Designing a nanobody against PTS Man IIB

A glutamate leads a run of acidic residues in one helix of PTS Man IIB, a sugar phosphotransferase component from Bacillota. Its carboxylate can accept hydrogen bonds or pair with a positive charge, and its short hydrocarbon stem offers some surface for packing.

The target sequence was: MISHYRVDMRVVHGQTTTILKKKFPLNSIIVIDDEIAKDKQMIRLYANTVSGGIKVIVLNTERGFANLKKAEDSKLNYFIIMKTPLTMKKLIQMGYKFKGVVTIGQQFIRDDAPSYLKSVGNTEDEWEAIEYSHNHGTNIVFDPSCKFENISYEKAKTEHDKVMNS

The starting nanobody (VHH) was: QVQLQESGGGLVQPGGSLRLSCAASGLTFSDYAVSWYRQAPGKERELVATTSRSGKWIQYADSVKGRFTISRDNAKNTVSLQMNSLKPEDTAVYYCNLKSRRYDGLSEYWGQGTQVTVSS

Here is the predicted structure of the unmutated complex.
Amino acid sequence: MISHYRVDMRVVHGQTTTILKKKFPLNSIIVIDDEIAKDKQMIRLYANTVSGGIKVIVLNTERGFANLKKAEDSKLNYFIIMKTPLTMKKLIQMGYKFKGVVTIGQQFIRDDAPSYLKSVGNTEDEWEAIEYSHNHGTNIVFDPSCKFENISYEKAKTEHDKVMNS
Amino acid sequence: QVQLQESGGGLVQPGGSLRLSCAASGLTFSDYAVSWYRQAPGKERELVATTSRSGKWIQYADSVKGRFTISRDNAKNTVSLQMNSLKPEDTAVYYCNLKSRRYDGLSEYWGQGTQVTVSS
Repeated sequence: MISHYRVDMRVVHGQTTTILKKKFPLNSIIVIDDEIAKDKQMIRLYANTVSGGIKVIVLNTERGFANLKKAEDSKLNYFIIMKTPLTMKKLIQMGYKFKGVVTIGQQFIRDDAPSYLKSVGNTEDEWEAIEYSHNHGTNIVFDPSCKFENISYEKAKTEHDKVMNS
Repeated sequence: QVQLQESGGGLVQPGGSLRLSCAASGLTFSDYAVSWYRQAPGKERELVATTSRSGKWIQYADSVKGRFTISRDNAKNTVSLQMNSLKPEDTAVYYCNLKSRRYDGLSEYWGQGTQVTVSS
């Protein structure tokens, strides 16, 4: 079963995982990211960040796509974590249908990624990926604080458009 | 082969103007956000201005806001920085920077830099 879908640049963060497992059942985390999947040191760091027998599995996008149905059909509870909304769009373009709400967590402010919500900044490409995913049937909310206040896509778009027009 | 060529730097008196240009080749320029950075001797490199792929979003450092204008021409694969009311503290090497996340991971390119010196 997939109990939570998340896009968060911290990927696997101990405090965030502790909060999320109180609300959503969790046995294993699947991280889908093409760059992280090549980085054995980073995979070890994420695996050491979580405790309590929770396994972290890192897959590139192709292997992630091929394994999502197995995670859906499993008796174990999985979190699906993506670092960037670009991965979410790529999975949709490959034919994946998200079976629940995808939560946008923290997206770091960068020189090419202005903030439009507290702790959420996106490049033009990353915002286009969020918009693409929404327009193709994915239910998206924003919760960077992990307080379950869940900002709607419509509110986030309004704030994003204000920033892009200023 | 990707190439970034900055031009337009030089020596100018306080209150003067310069126009920097960055010409790009060997890539799809419209896929990249473009920034100007500067680095003065003994200081860290700092952002001056950024424009998004489409040019719809523009950001300036507070120290240059109202004096500098970034623009891009995707048809000519160029970005420009118009610098007006120049001050001695604007003295630095100015770098063109291209970033894209449309590909797997970050694609990033830097120019070699052009010197701007503001002195009486």

That glutamate is the target's Glu124. Residues are numbered sequentially along each chain, without an antibody numbering scheme, and every edit is in the binder. All structures and binding effects described here were computed, with none measured in a laboratory. Each variant was built on and compared with the baseline, the best design up to that point. The first baseline was the starting nanobody, which had no reliable modelled position on the target.

1. Trp57Tyr/Asp104Arg was predicted to bind worse. It put a smaller aromatic ring in CDR2 and reversed a charge in CDR3. Neither this variant nor the baseline docked convincingly, so there were no contacts to explain the decline. Both edits were dropped.

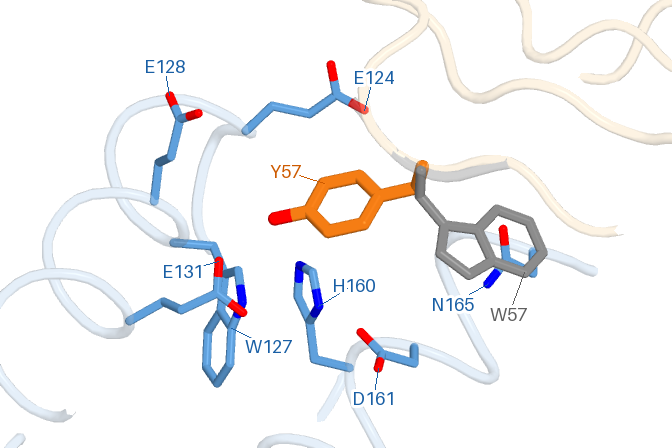
Trp57Tyr near target Glu124, Trp127 and His160, with the old binder laid onto the new pose, the old side chain gray, the new one orange and target residues blue. Only one of the repeated predictions is pictured each time, with dashes for its possible hydrogen bonds; a bond that most other predictions lack is treated as absent in the text.

2. With Ser54Arg, predicted binding was reduced. A long, positive side chain in CDR2 might seem suited to an acidic target, but the binder still found no dependable pose, and the cause remained unclear. Ser54 stayed.

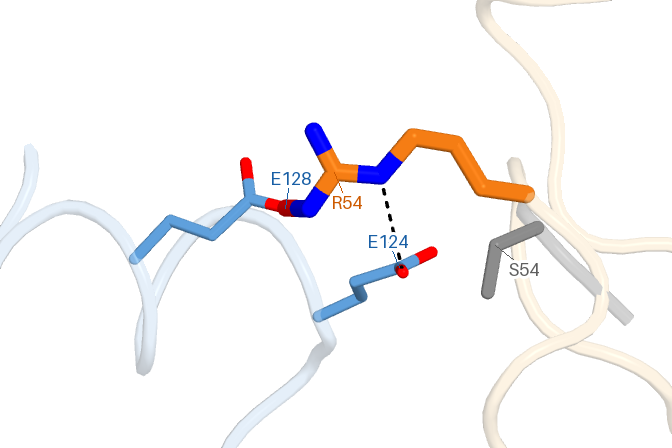
Ser54Arg with target Glu124 and Glu128.

3. Trp57Arg/Asp104Asn was predicted to be damaging. These edits added a positive charge to CDR2 and removed a negative one from CDR3, again without a trustworthy pose. Making the binder more positive was apparently not enough, and the starting design remained the baseline.

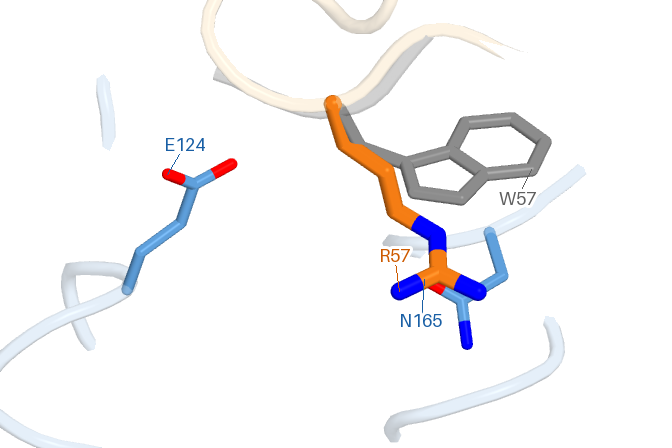
Trp57Arg near target Glu124 and Asn165, with the old binder laid onto the new pose.

4. Arg53Lys/Asp104Asn was predicted to bind far better, and it became the baseline. A defined pose now appeared. In CDR2, Lys53 lay against target Glu124 and Asp125, with a backbone hydrogen bond to the former and a salt bridge to the latter. In CDR3, Asn104 only grazed target Glu35. Lysine may have fitted the acidic helix more easily than arginine, and the neutral amide may have eased repulsion near Glu35. Neither edit was tried alone, so the credit belonged to the pair.

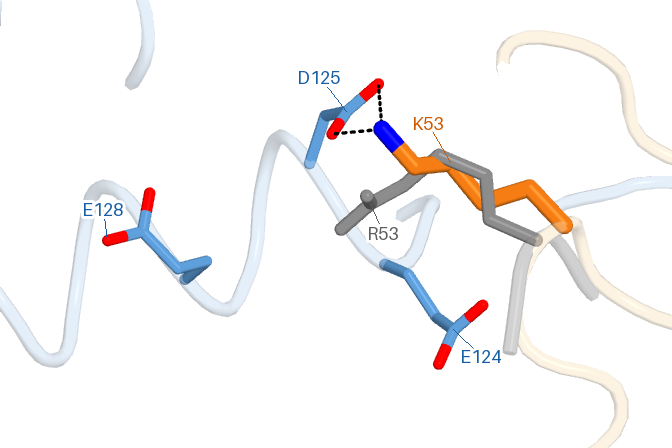
Arg53Lys with target Glu124, Asp125 and Glu128.

5. Trp57Tyr improved predicted binding and was carried forward. The tryptophan had rested against target Asp112, Pro114, Val163 and Met164, whereas the tyrosine kept only Pro114 and Met164. Elsewhere, binder Tyr103 gained contact with target Thr61 and binder Asn104 with target Asp34, while binder Lys99 left target Asp112. The smaller ring perhaps let CDR3 settle more favorably. The same edit had been part of variant 1, a reminder that a result depends on the accompanying sequence.

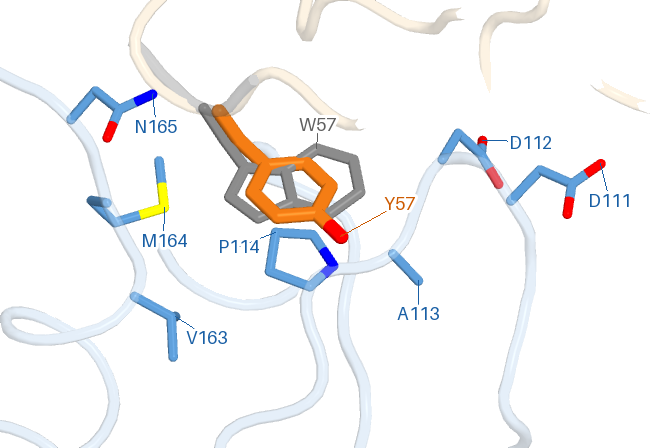
Trp57Tyr with target Asp112, Pro114, Val163 and Met164.

6. Tyr57Met/Ser100Arg was predicted to be advantageous, giving a new baseline. Met57 retained target Pro114 and Met164 and also reached Thr123 and Glu124, plausibly because a flexible chain could follow the surface better than a ring. Binder Lys53 added a salt bridge to target Glu128, and binder Gln59 met target Pro114, although binder Arg101 lost its packing against target Asp112. Position 100 in CDR3 made no lasting contact as either serine or arginine. The contacts pointed toward methionine, but an indirect contribution from Arg100 could not be excluded.

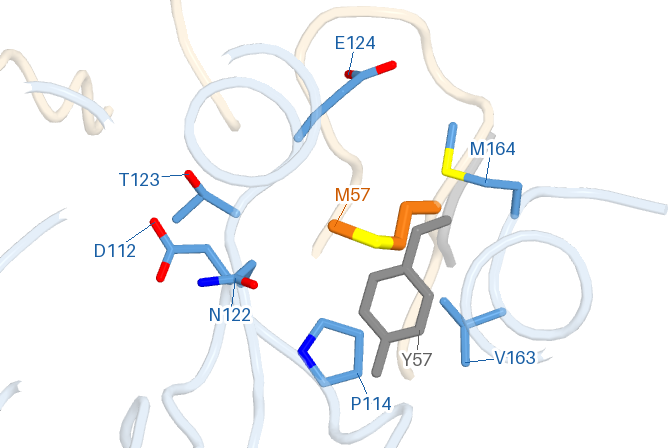
Tyr57Met with target Pro114, Thr123, Glu124 and Met164.

7. Asn104Trp left predicted binding essentially unchanged. Both side chains leaned on target Asp34, and the large indole found no further partner. The position seemed to have room for bulk without rewarding it, and the baseline kept Asn104.

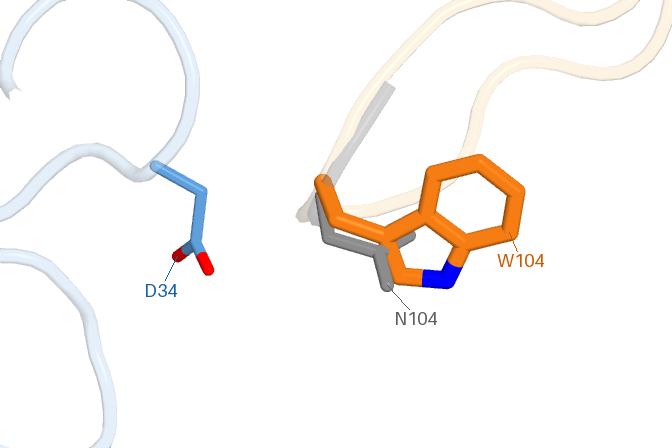
Asn104Trp with target Asp34.

8. Predicted binding was reduced by Arg101Tyr/Arg102Gly in CDR3, and the pair was discarded. Arg101 had formed a salt bridge with target Asp112 and touched Thr123, despite lying near the like charge of target Arg110. Tyrosine kept only the Thr123 contact. Position 102 merely brushed target Leu86 before and after. Losing the salt bridge probably outweighed any relief from repulsion, though glycine may also have loosened the loop.

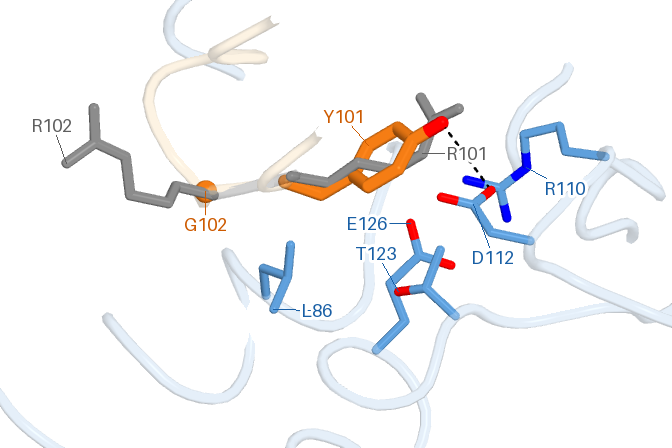
Arg101Tyr/Arg102Gly with target Leu86, Arg110, Asp112 and Thr123.

9. The single edit Ser54Leu was predicted to bind far worse and was not kept. Serine had hydrogen-bonded to target Glu124 through both backbone and side chain, while leucine made only glancing contact. Neighboring binder Lys53 also lost its packing against Glu124 and its salt bridge to target Glu128. A small hydroxyl-bearing residue can nestle against a carboxylate, and the bulkier, nonpolar leucine likely disturbed this whole stretch of CDR2.

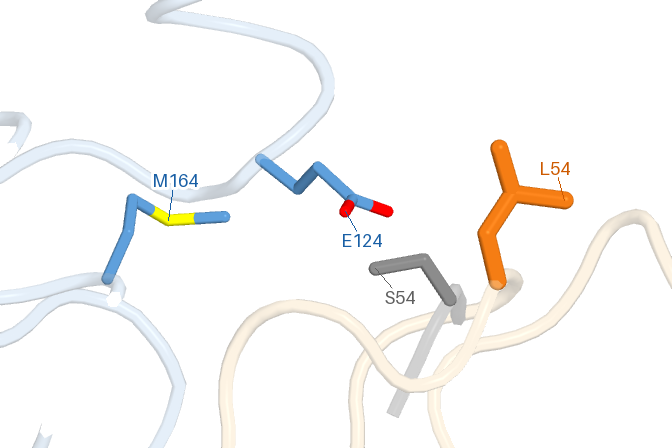
Ser54Leu with target Glu124 and Met164.

10. Ser54Tyr/Arg101Lys sharply reduced predicted binding, so the baseline stood. The pose became unreliable, leaving no assurance of Ser54's hydrogen bonds to target Glu124 or Arg101's salt bridge to target Asp112. Tyrosine has a hydroxyl, but holds it much farther from the backbone than serine does. Variant 9 made position 54 the likelier cause, although the lysine could have contributed.

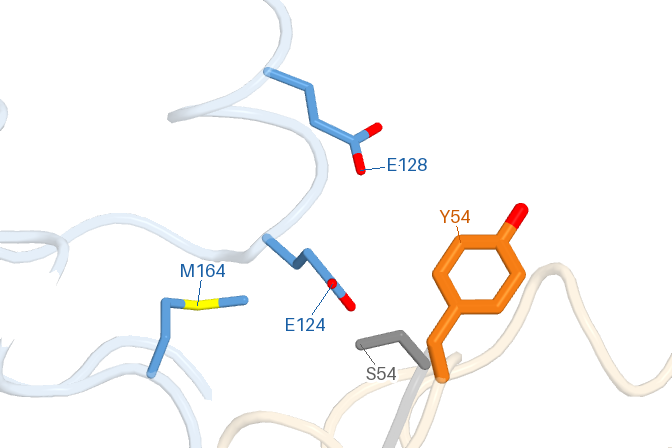
Ser54Tyr laid onto the earlier design's pose, with target Glu124, Glu128 and Met164.

11. Gly105Pro was predicted to be very damaging and was rejected. Glycine had only skimmed target Glu35, and proline pressed against it more fully, but binder Asn104 lost its contact with target Asp34. Proline restricts the backbone and lacks an amide hydrogen, so it may have prevented a CDR3 shape that glycine allowed. Closer contact at one position did not make a better interface.

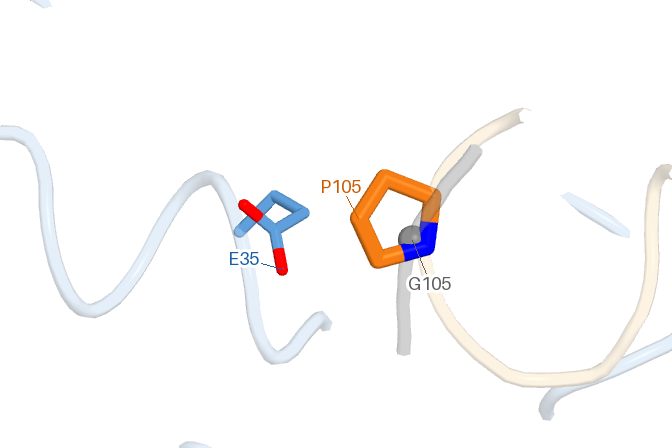
Gly105Pro with target Glu35.

12. For Ser52Asn/Leu106Val, predicted binding was greatly reduced, and neither edit was retained. In CDR2, Asn52 still touched target Glu124 but lacked the serine's hydrogen bond. Binder Met57 came away from target Thr123 and Glu124, and binder Lys56 from target Met164. Position 106 in CDR3 remained in marginal contact with target Glu35. The losses clustered in CDR2, suggesting that the larger asparagine displaced the loop, though the edits were not separated.

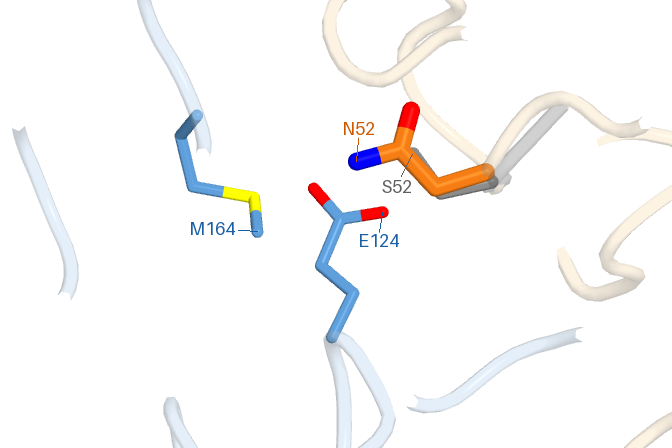
Ser52Asn with target Glu124 and Met164.

13. Lys53Gly/Lys56His was predicted to be tolerated, with no clear gain, so the baseline was kept. Gly53 gave up the salt bridges to target Asp125 and Glu128 and the backbone hydrogen bond to Glu124, which it now scarcely reached. His56 lost contact with target Met164 but preserved the backbone-to-backbone hydrogen bond with Asn165. The contacts did not explain why so much could be lost so cheaply. Salt bridges exposed to water often contribute little, which may have been true here.

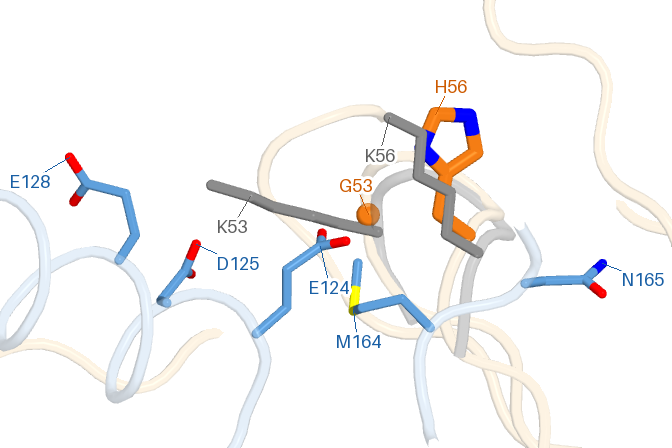
Lys53Gly/Lys56His with target Glu124, Asp125, Glu128, Met164 and Asn165.

14. Ser54Glu/Asn104Arg was predicted to bind much worse and was set aside. Ser54 had bonded to target Glu124 and Asn104 had lain against target Asp34, but the variant had no credible pose. A carboxylate beside Glu124 would be expected to repel it, and like every replacement tried at position 54, glutamate was larger than serine. The arginine's share was unknown.

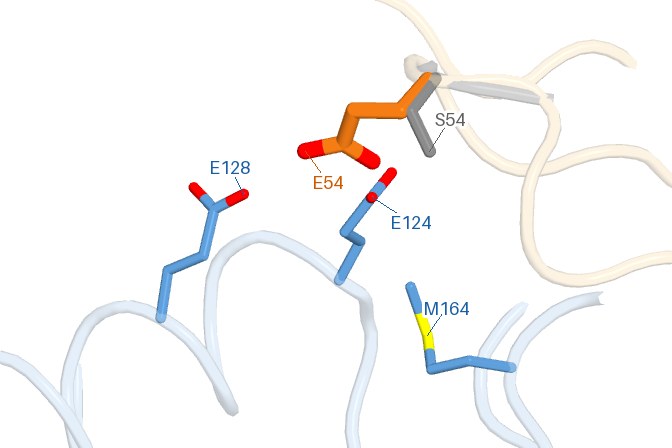
Ser54Glu laid onto the earlier design's pose, with target Glu124, Glu128 and Met164.

15. With Lys56Gly/Gly105Pro, predicted binding fell steeply, and the baseline was again retained. Lys56 had contacted target Met164 and Asn165, and Gly105 had lain lightly against target Glu35, but the variant could not be placed with confidence. Proline alone had been very damaging in the prediction for variant 11, so this result said little about glycine at position 56.

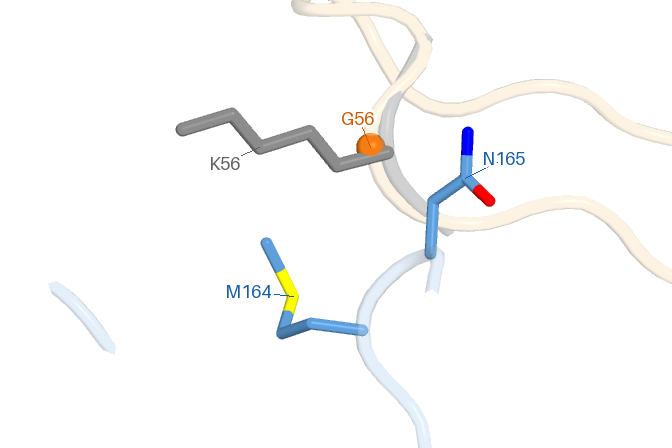
Lys56Gly laid onto the earlier design's pose, with target Met164 and Asn165.

The best design overall was variant 6, which differed from the start by Arg53Lys/Trp57Met/Ser100Arg/Asp104Asn. It was predicted to bind far better than the starting nanobody, with a confidently modelled interface.

Its sequence was: QVQLQESGGGLVQPGGSLRLSCAASGLTFSDYAVSWYRQAPGKERELVATTSKSGKMIQYADSVKGRFTISRDNAKNTVSLQMNSLKPEDTAVYYCNLKRRRYNGLSEYWGQGTQVTVSS

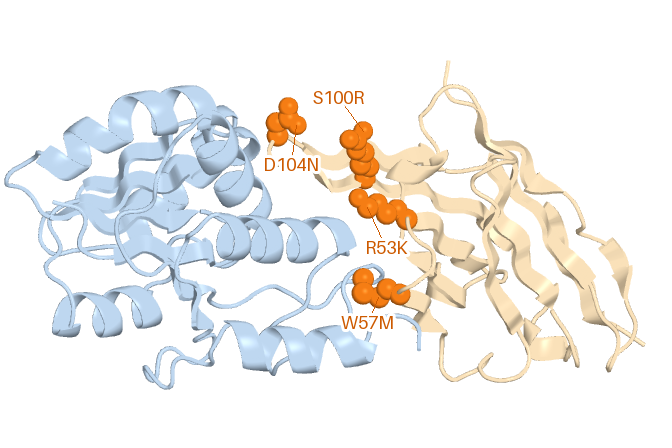
The whole final complex, with the target pale blue, the binder pale orange and the side chains that differ from the start shown as orange spheres.

The predictions favored a binder that held target Glu124 with small hydrogen-bonding side chains in CDR2, namely Ser52 and Ser54. Beside them, they favored flexible, nonpolar methionine at binder position 57, spanning target Pro114 to Met164. In CDR3, they favored Arg101 opposite target Asp112, glycine at 105, and a neutral residue at 104, where asparagine and tryptophan served about equally. Lys53 and Lys56 appeared replaceable, at least together.

Other modelled contacts were never tested by an edit. Binder Tyr103 lay against target Asp34, Thr61, Leu86 and Lys90, framework Tyr37 and Leu47 met target Asp111, and binder Thr50 and Gln59 touched target Asp112 and Pro114, respectively. The predictions argued against larger side chains at binder position 54 and proline at 105 and, less certainly, against asparagine at 52 or giving up the arginines at 101 and 102. On this acidic surface, they favored well-placed hydrogen bonds and a close fit over simply adding positive charge.